How does a small protein grip a surface where oily and charged side chains lie side by side? Burying the oily ones favors association, but covering a charge costs it its water, and like charges repel. That is the problem posed by the target, a HicB family antitoxin of a type II toxin-antitoxin system from Phyllobacteriaceae.

Target sequence: MRIEHVALIHRLEDRRFRVSFPDVPQCIGTGGTPRRAVRSGRAALRKHIDSCVRRGSQLPVRSCFGPDIGDAFAMVFIAVECRERGGPTDGDPRTR

Starting nanobody: EVQLVESGGGLVQPGGSLRLSCAASDYTFSDYDSGWYRQAPGKGREFVAAILSSGSTYYADSVKGRFTISRDNSKNTVYLQMNSLRAEDTAVYYCAAWDTGDGFDFYWGQGTQVTVSS

This is the structural model for those sequences.
Amino acid sequence: MRIEHVALIHRLEDRRFRVSFPDVPQCIGTGGTPRRAVRSGRAALRKHIDSCVRRGSQLPVRSCFGPDIGDAFAMVFIAVECRERGGPTDGDPRTR
Amino acid sequence: EVQLVESGGGLVQPGGSLRLSCAASDYTFSDYDSGWYRQAPGKGREFVAAILSSGSTYYADSVKGRFTISRDNSKNTVYLQMNSLRAEDTAVYYCAAWDTGDGFDFYWGQGTQVTVSS
């Protein structure tokens, strides 16, 4: 399953870049170039999604359709691959 | 490098329609995601719509149901069909293209003015 989220790229004062996801605020990427920051952010998003699937937690819901990019350097969409429809899959038949 | 040229802006009455075009100079444009942004006087630039190379489309809530983004890869052109226009849609509209693969390239057009006025 392919999951896509909007990401904002900001240039930091020390010439580094930071990638953030409005719908997944716990995921942050950084790097010395925009490319490295995007790679770092994608890795953070994948790790978060994999953790949600492993625990049977709800995946992040895409609710942001028109972010004000303000002083952002760029806005992009970042995708990660996820196993087929993650859900509660332990021994408890009532997990969600 | 990719150059983006917007066209189709103008003056239109409330409730009217316009179709914006964004033509790219590079035949590899089909490998890019594309979108439209807008900036009204005194406000920050805001996202309007995007069409990814995969074909997926996204819209800001304020334009959903009224605007439609589309792409013709054979013409390296992205379109924004704007219907049921309102005064608050008045802005300079910018085309953008970006590639988030191994390299990172991001390009802006120069903008085209859309004015919705009675």

Numbering runs sequentially along each chain rather than following an antibody scheme. Every structure and outcome here is a computed prediction, with no measured affinity behind it. Edits are always made in the binder, and each trial is compared with the baseline, the best design so far.

## Trial 1: Three aromatic positions

Q: We put tryptophan in place of Tyr58 in CDR2, with aspartate in place of Trp98 and glutamine in place of Phe106 in CDR3. Tyr58 hydrogen-bonds to target Glu4 and Arg62 and rests on Arg62 and Phe77. Trp98 covers target Val76, and Phe106 covers Ala74 and Val76. Is this variant a weaker or stronger partner?

A: Much stronger, the prediction says, and it becomes the baseline. Trp58 spreads over target Glu4, His5, Arg62 and Phe77. Asp98 still meets Val76, while Gln106 only grazes that strand. Binder Ser56 gains a hydrogen bond to target Glu4, binder Thr57 a backbone bond to target Arg62, and binder Asp102 a salt bridge to target Arg39. This trial alone cannot divide the credit.

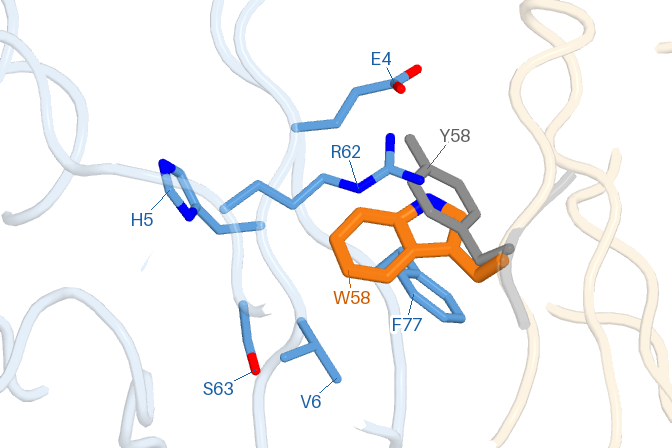
Tryptophan in place of Tyr58, with the old side chain gray, the new one orange, and target residues including Glu4, His5, Arg62 and Phe77 blue. The close-ups each come from a single predicted structure, whose polar contacts are dashed; some don't hold up in repeat predictions, and the text doesn't count them.

## Trial 2: Position 101

Q: Gly101 in CDR3 just brushes target Arg42. What is the net effect of alanine in place of Gly101?

A: A net gain in predicted binding, so the edit is carried forward. Alanine touches Arg42 just as lightly. The contacts offer no explanation, though a methyl group may steady the loop.

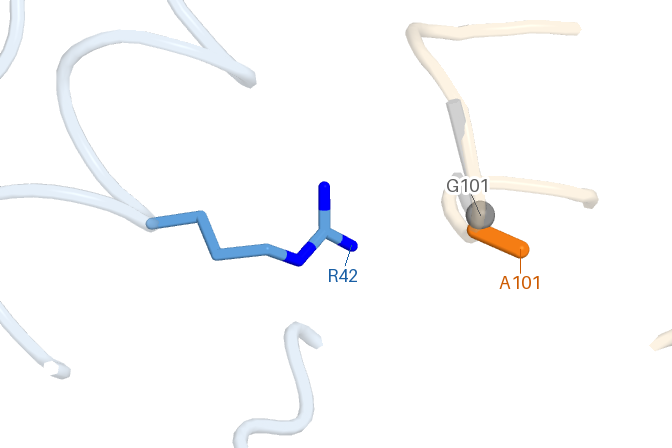
Alanine in place of Gly101, beside target Arg42.

## Trial 3: Position 59

Q: Tyr59 in CDR2 makes faint contact with target Phe65. What consequence does tryptophan in place of Tyr59 have?

A: Essentially none; computed binding is about the same, and the baseline stays. Trp59 settles against target Cys64, and binder Asp102 adds a backbone hydrogen bond to target Arg39. Extra contact at this edge seems to be worth little.

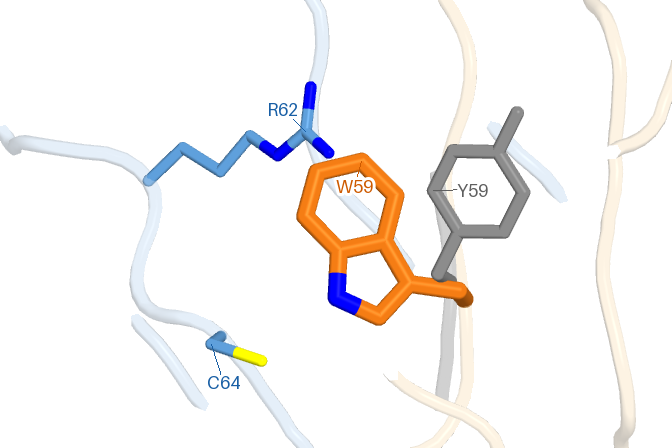
Tryptophan in place of Tyr59, with target Arg62 and Cys64.

## Trial 4: Position 103

Q: Gly103 in CDR3 skims Arg35, Val38, Arg39 and Arg42 on the target's helix. Should glutamine in place of Gly103 count as a gain-of-binding edit?

A: No, it is predicted to lose binding heavily, and we drop it. Gln103 grazes only Arg35. Binder Asp102 gains a salt bridge to target Arg42, but binder Thr100 loses its hold on target Arg42, Val76 and Phe77. Glycine probably lets the loop lie close to the helix.

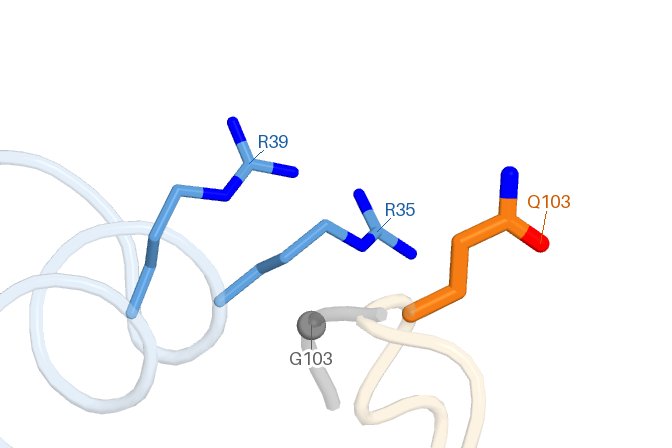
Glutamine in place of Gly103, with target Arg35 and Arg39.

## Trial 5: Position 54

Q: Ser54 in CDR2 hydrogen-bonds to target Glu4. Is glutamate in place of Ser54 harmful or helpful?

A: Very harmful, by prediction, so serine stays. The variant cannot be placed reliably on the target. A likely cause is that a hydrogen-bond donor gives way to a negative charge facing another negative charge.

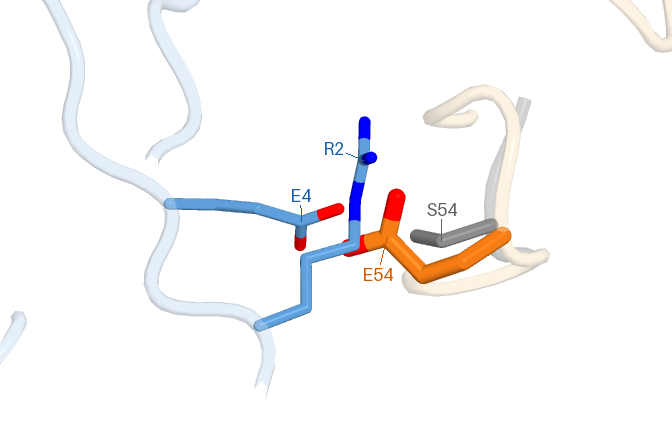
Glutamate in place of Ser54, laid onto the earlier design's pose, with target Arg2 and Glu4.

## Trial 6: Positions 52, 59 and 102

Q: We try proline in place of Leu52, phenylalanine in place of Tyr59 and arginine in place of Asp102. Leu52 lies against target Glu4 and Phe77, and Tyr59 brushes Phe65. Asp102 forms a salt bridge with target Arg39 and a backbone hydrogen bond with Arg35. Is the result a weaker or stronger partner?

A: Far weaker in the model, and all three edits are discarded. Pro52 keeps the same neighbors and Phe59 remains marginal. Arg102 retains the backbone bond but loses the salt bridge, while binder Asp33 comes close to the like charge of target Glu4. Reversing a charge beside the helix's arginines is a plausible culprit, but no edit is isolated.

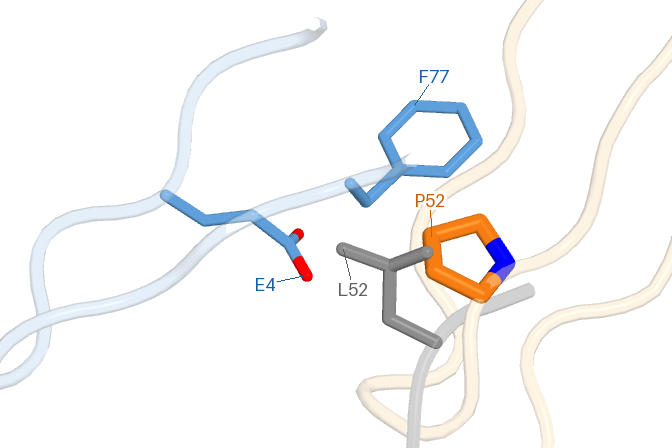
Proline in place of Leu52, with target Glu4 and Phe77.

## Trial 7: Position 59 again

Q: Tyr59 still only brushes target Phe65. What is the net effect of isoleucine in place of Tyr59?

A: No clear net effect is predicted, and tyrosine remains. Ile59 makes no lasting contact with the target, which suggests that an aromatic ring is dispensable here.

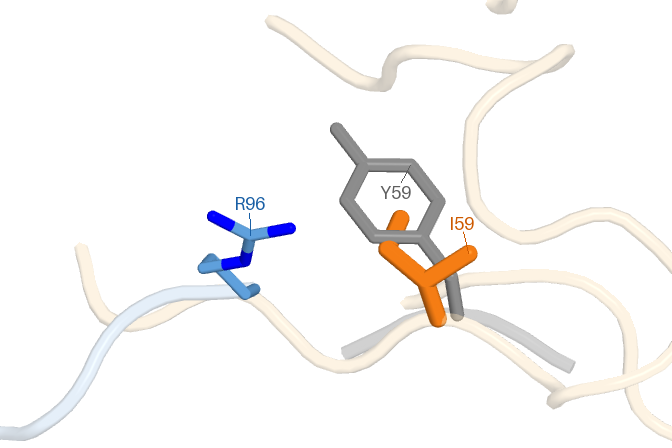
Isoleucine in place of Tyr59, with target Arg96.

## Trial 8: Position 106

Q: Gln106 lightly touches target Ala74, Met75 and Val76. What follows from phenylalanine in place of Gln106, restoring the starting residue?

A: Modelled binding becomes much weaker, so glutamine is kept. The ring only grazes Ala74 and Met75. Binder Thr57, Trp58 and Thr100 lose contacts with target Arg62, His5 and Val76, respectively. Perhaps the rigid ring shifts the whole binder without finding a good seat itself.

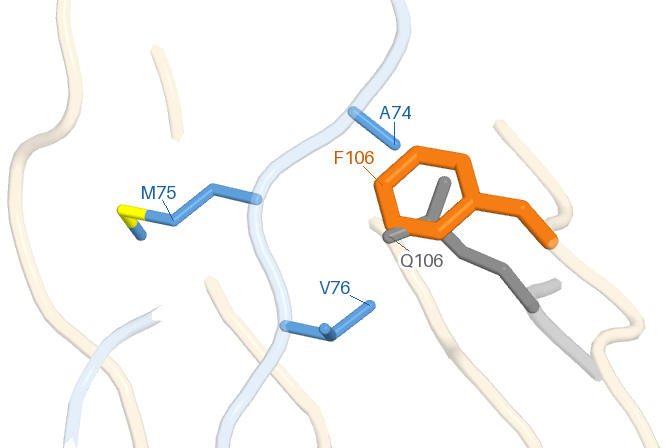
Phenylalanine in place of Gln106, with target Ala74, Met75 and Val76.

## Trial 9: Position 56

Q: Ser56 in CDR2 hydrogen-bonds to target Glu4. Is arginine in place of Ser56 a gain-of-binding edit?

A: No, the predicted loss is large, and the baseline stands. Arginine could in principle pair with Glu4, yet it ends up near the positive target Arg62. The bond to Glu4 goes, as does binder Thr57's bond to Arg62. Both bulk and charge may be to blame.

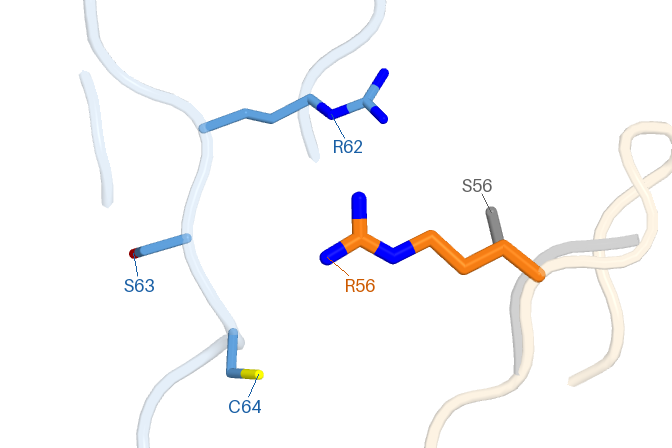
Arginine in place of Ser56, with the old binder laid onto the new pose, beside target Arg62, Ser63 and Cys64.

## Trial 10: Position 53

Q: Ser53 in CDR2 makes slight contact with target Arg2. Is arginine in place of Ser53 harmful or helpful?

A: Helpful, according to the prediction, and this variant becomes the baseline. Arg53 sits near the like charge of Arg2, which cannot explain a gain. Elsewhere, binder Phe47 and Trp58 come to rest on target Pro67, and binder Asp61 hydrogen-bonds to the backbone of target Gly66, although binder Tyr37 leaves target Ile69. The benefit may come from this reseating against the target's loop.

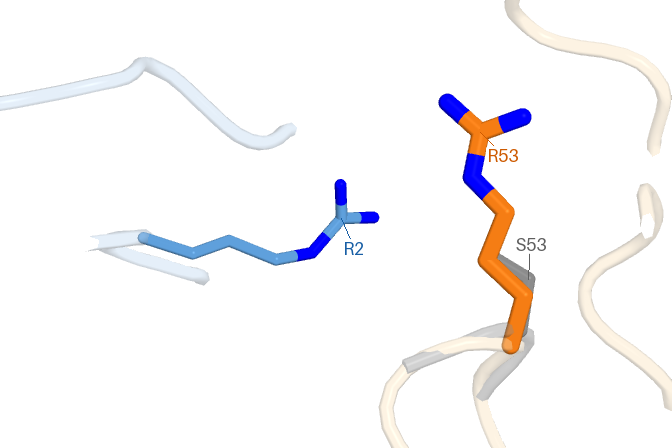
Arginine in place of Ser53, beside target Arg2.

## Trial 11: Position 104

Q: Phe104 in CDR3 nestles among target Ile9, Pro34, Arg35, Val38, Ala74 and Val76. Does aspartate in place of Phe104 make a weaker or stronger partner?

A: A far weaker one, by prediction, and it is set aside. No dependable binding pose emerges. Despite the arginines nearby, this pocket between helix and strands is mostly oily, and a small charged group presumably neither fills it nor tolerates burial.

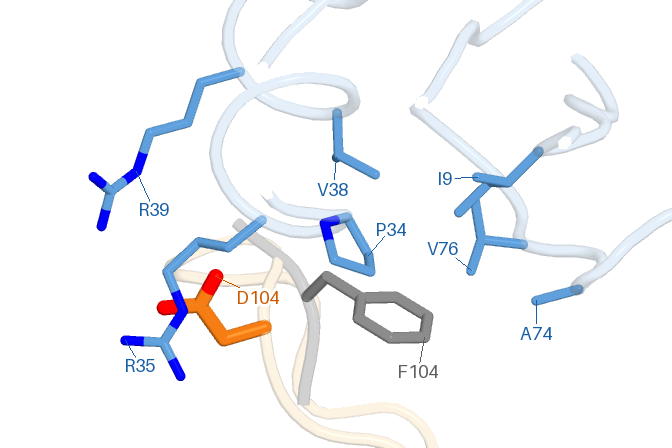
Aspartate in place of Phe104, laid onto the earlier design's pose, with target residues including Ile9, Pro34, Val38 and Val76.

## Trial 12: Position 58

Q: Trp58 now spans target His5, Val6, Arg62, Pro67 and Phe77. What is the net effect of tyrosine in place of Trp58?

A: A large net loss in computed binding, so tryptophan stays. Tyrosine recovers its hydrogen bonds to Glu4 and Arg62 but no longer covers His5, Val6 or Pro67. Binder Thr57 and Asp61 also lose their bonds to the target's loop. Broad coverage seems to matter more here than a hydroxyl.

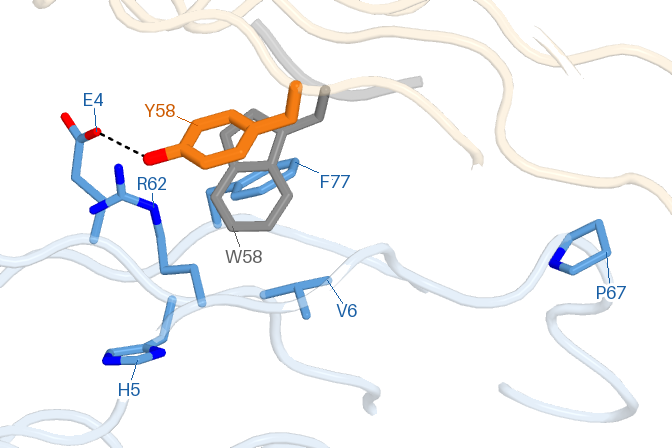
Tyrosine in place of Trp58, with target Glu4, His5, Val6, Arg62, Pro67 and Phe77.

## Trial 13: Position 58 again

Q: Trp58 covers that same patch, from target His5 to Phe77. What consequence does methionine in place of Trp58 have?

A: Predicted binding becomes much weaker, and the baseline is unchanged. Met58 keeps Arg62 and Phe77 but trades His5, Val6 and Pro67 for Phe65 and Gly66. Binder Ser56 loses its bond to target Glu4. Being oily is apparently not enough; the patch seems to need tryptophan's wide, flat rings.

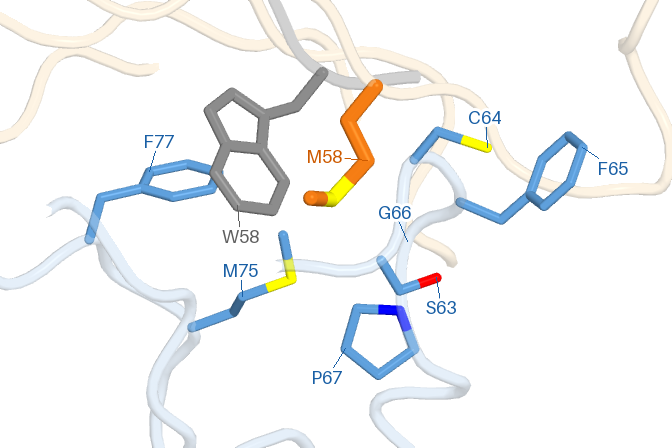
Methionine in place of Trp58, with target residues including Phe65, Gly66, Pro67 and Phe77.

## Trial 14: Position 52

Q: Leu52 in CDR2 rests against target Glu4 and Phe77. Should lysine in place of Leu52 count as a gain-of-binding edit?

A: No, the model predicts a steep loss, and leucine is retained. With no trustworthy pose, we can only infer that leucine's fit against Phe77 is worth more than a possible charge pair with Glu4.

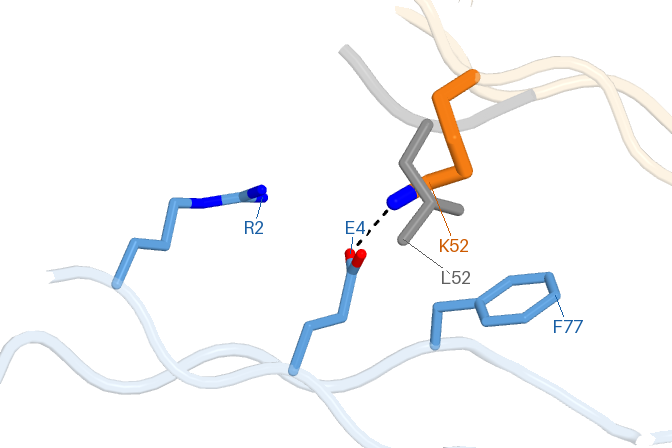
Lysine in place of Leu52, with target Arg2, Glu4 and Phe77.

## Trial 15: Positions 58, 98 and 106

Q: We combine tyrosine in place of Trp58, tyrosine in place of Asp98 and phenylalanine in place of Gln106. Trp58 covers its broad patch, Asp98 grazes target Met75 and Val76, and Gln106 now hydrogen-bonds to the backbone of Met75. Is the combination harmful or helpful?

A: Very harmful in the prediction, and none of it is kept. Tyr98 and Phe106 both lie on target Val76, and Tyr98 bonds to the backbone of target Phe77. But Tyr58 covers less, and phenylalanine cannot make glutamine's hydrogen bond. The edits at 58 and 106 each fared badly alone, so we cannot judge Tyr98.

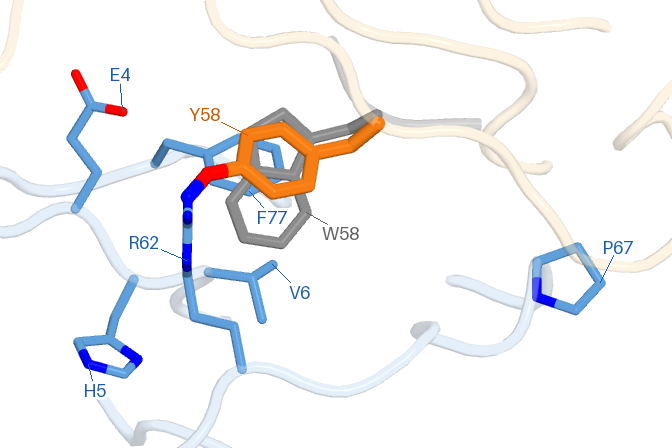
Tyrosine in place of Trp58 in the combined variant, with target residues including His5, Val6, Arg62 and Phe77.

## Trial 16: Back to position 59

Q: Tyr59 now skims target Gly66 and Pro67. Does asparagine in place of Tyr59 give a weaker or stronger partner?

A: Weaker, the calculation suggests, so tyrosine remains. Asn59 brushes target Phe65, while binder Phe47, Trp58 and Asp61 lose their contacts with target Pro67 and Gly66. Since tryptophan and isoleucine were tolerated in an earlier baseline, a bulky, oily side chain here may support its neighbors.

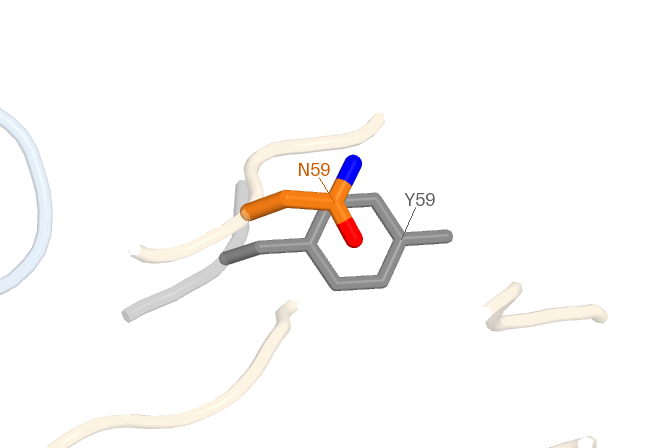
Asparagine in place of Tyr59, with no target residue close enough to be drawn.

## Trial 17: Back to position 56

Q: Ser56 still hydrogen-bonds to target Glu4. What is the net effect of histidine in place of Ser56?

A: A large net loss in predicted binding, and serine stays. His56 merely grazes target Glu4 and Arg62, the hydrogen bond disappears, and binder contacts with target Gly66 and Pro67 go too. Together with the arginine result, this suggests that the spot suits a small hydrogen-bond donor.

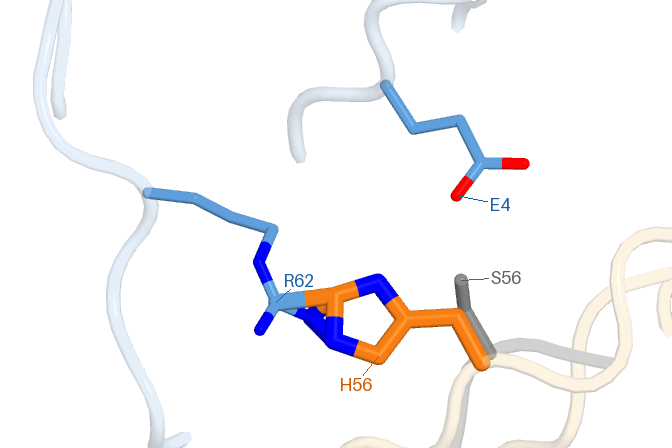
Histidine in place of Ser56, with target Glu4 and Arg62.

## The resulting design

The best design overall comes from trial 10. It carries Arg53, Trp58, Asp98, Ala101 and Gln106, has a confidently modelled interface, and is predicted to bind far better than the start.

Final sequence: EVQLVESGGGLVQPGGSLRLSCAASDYTFSDYDSGWYRQAPGKGREFVAAILRSGSTWYADSVKGRFTISRDNSKNTVYLQMNSLRAEDTAVYYCAADDTADGFDQYWGQGTQVTVSS

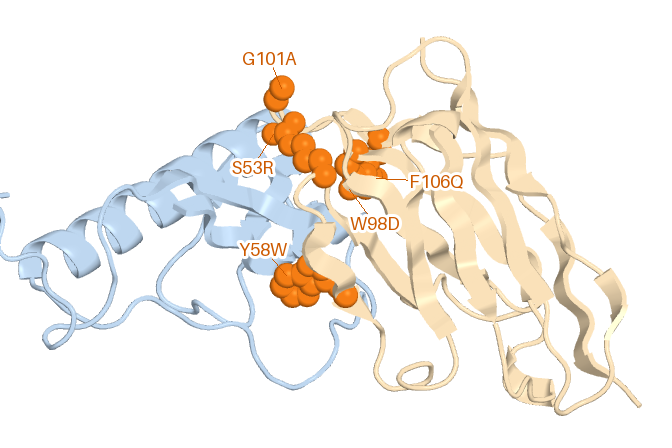
The final complex, with the target pale blue, the binder pale orange, and side chains that differ from the start as orange spheres.

So what does this target want? The predictions favor two aromatic anchors on the binder: Phe104 in the oily pocket between helix and strands, and Trp58 across target His5, Val6, Arg62, Pro67 and Phe77. Binder Phe47, Ala50 and Leu52 complete the nonpolar cover over Phe77.

Around these anchors, they favor serines at binder positions 54 and 56 to hydrogen-bond with target Glu4, and glutamine at 106 to reach the backbone of target Met75. The target's Arg35 and Arg39 are met by negative charge from binder Asp102, joined at Arg35 by Asp105. Glycine suits 103, and 59 tolerates several bulky, oily residues. Ala101 and Arg53 are favored for less certain reasons.

The predictions argue against charges at 52 or 104, an acid at 54, bulk at 56 or 103, a smaller side chain at 58, asparagine at 59 and phenylalanine at 106.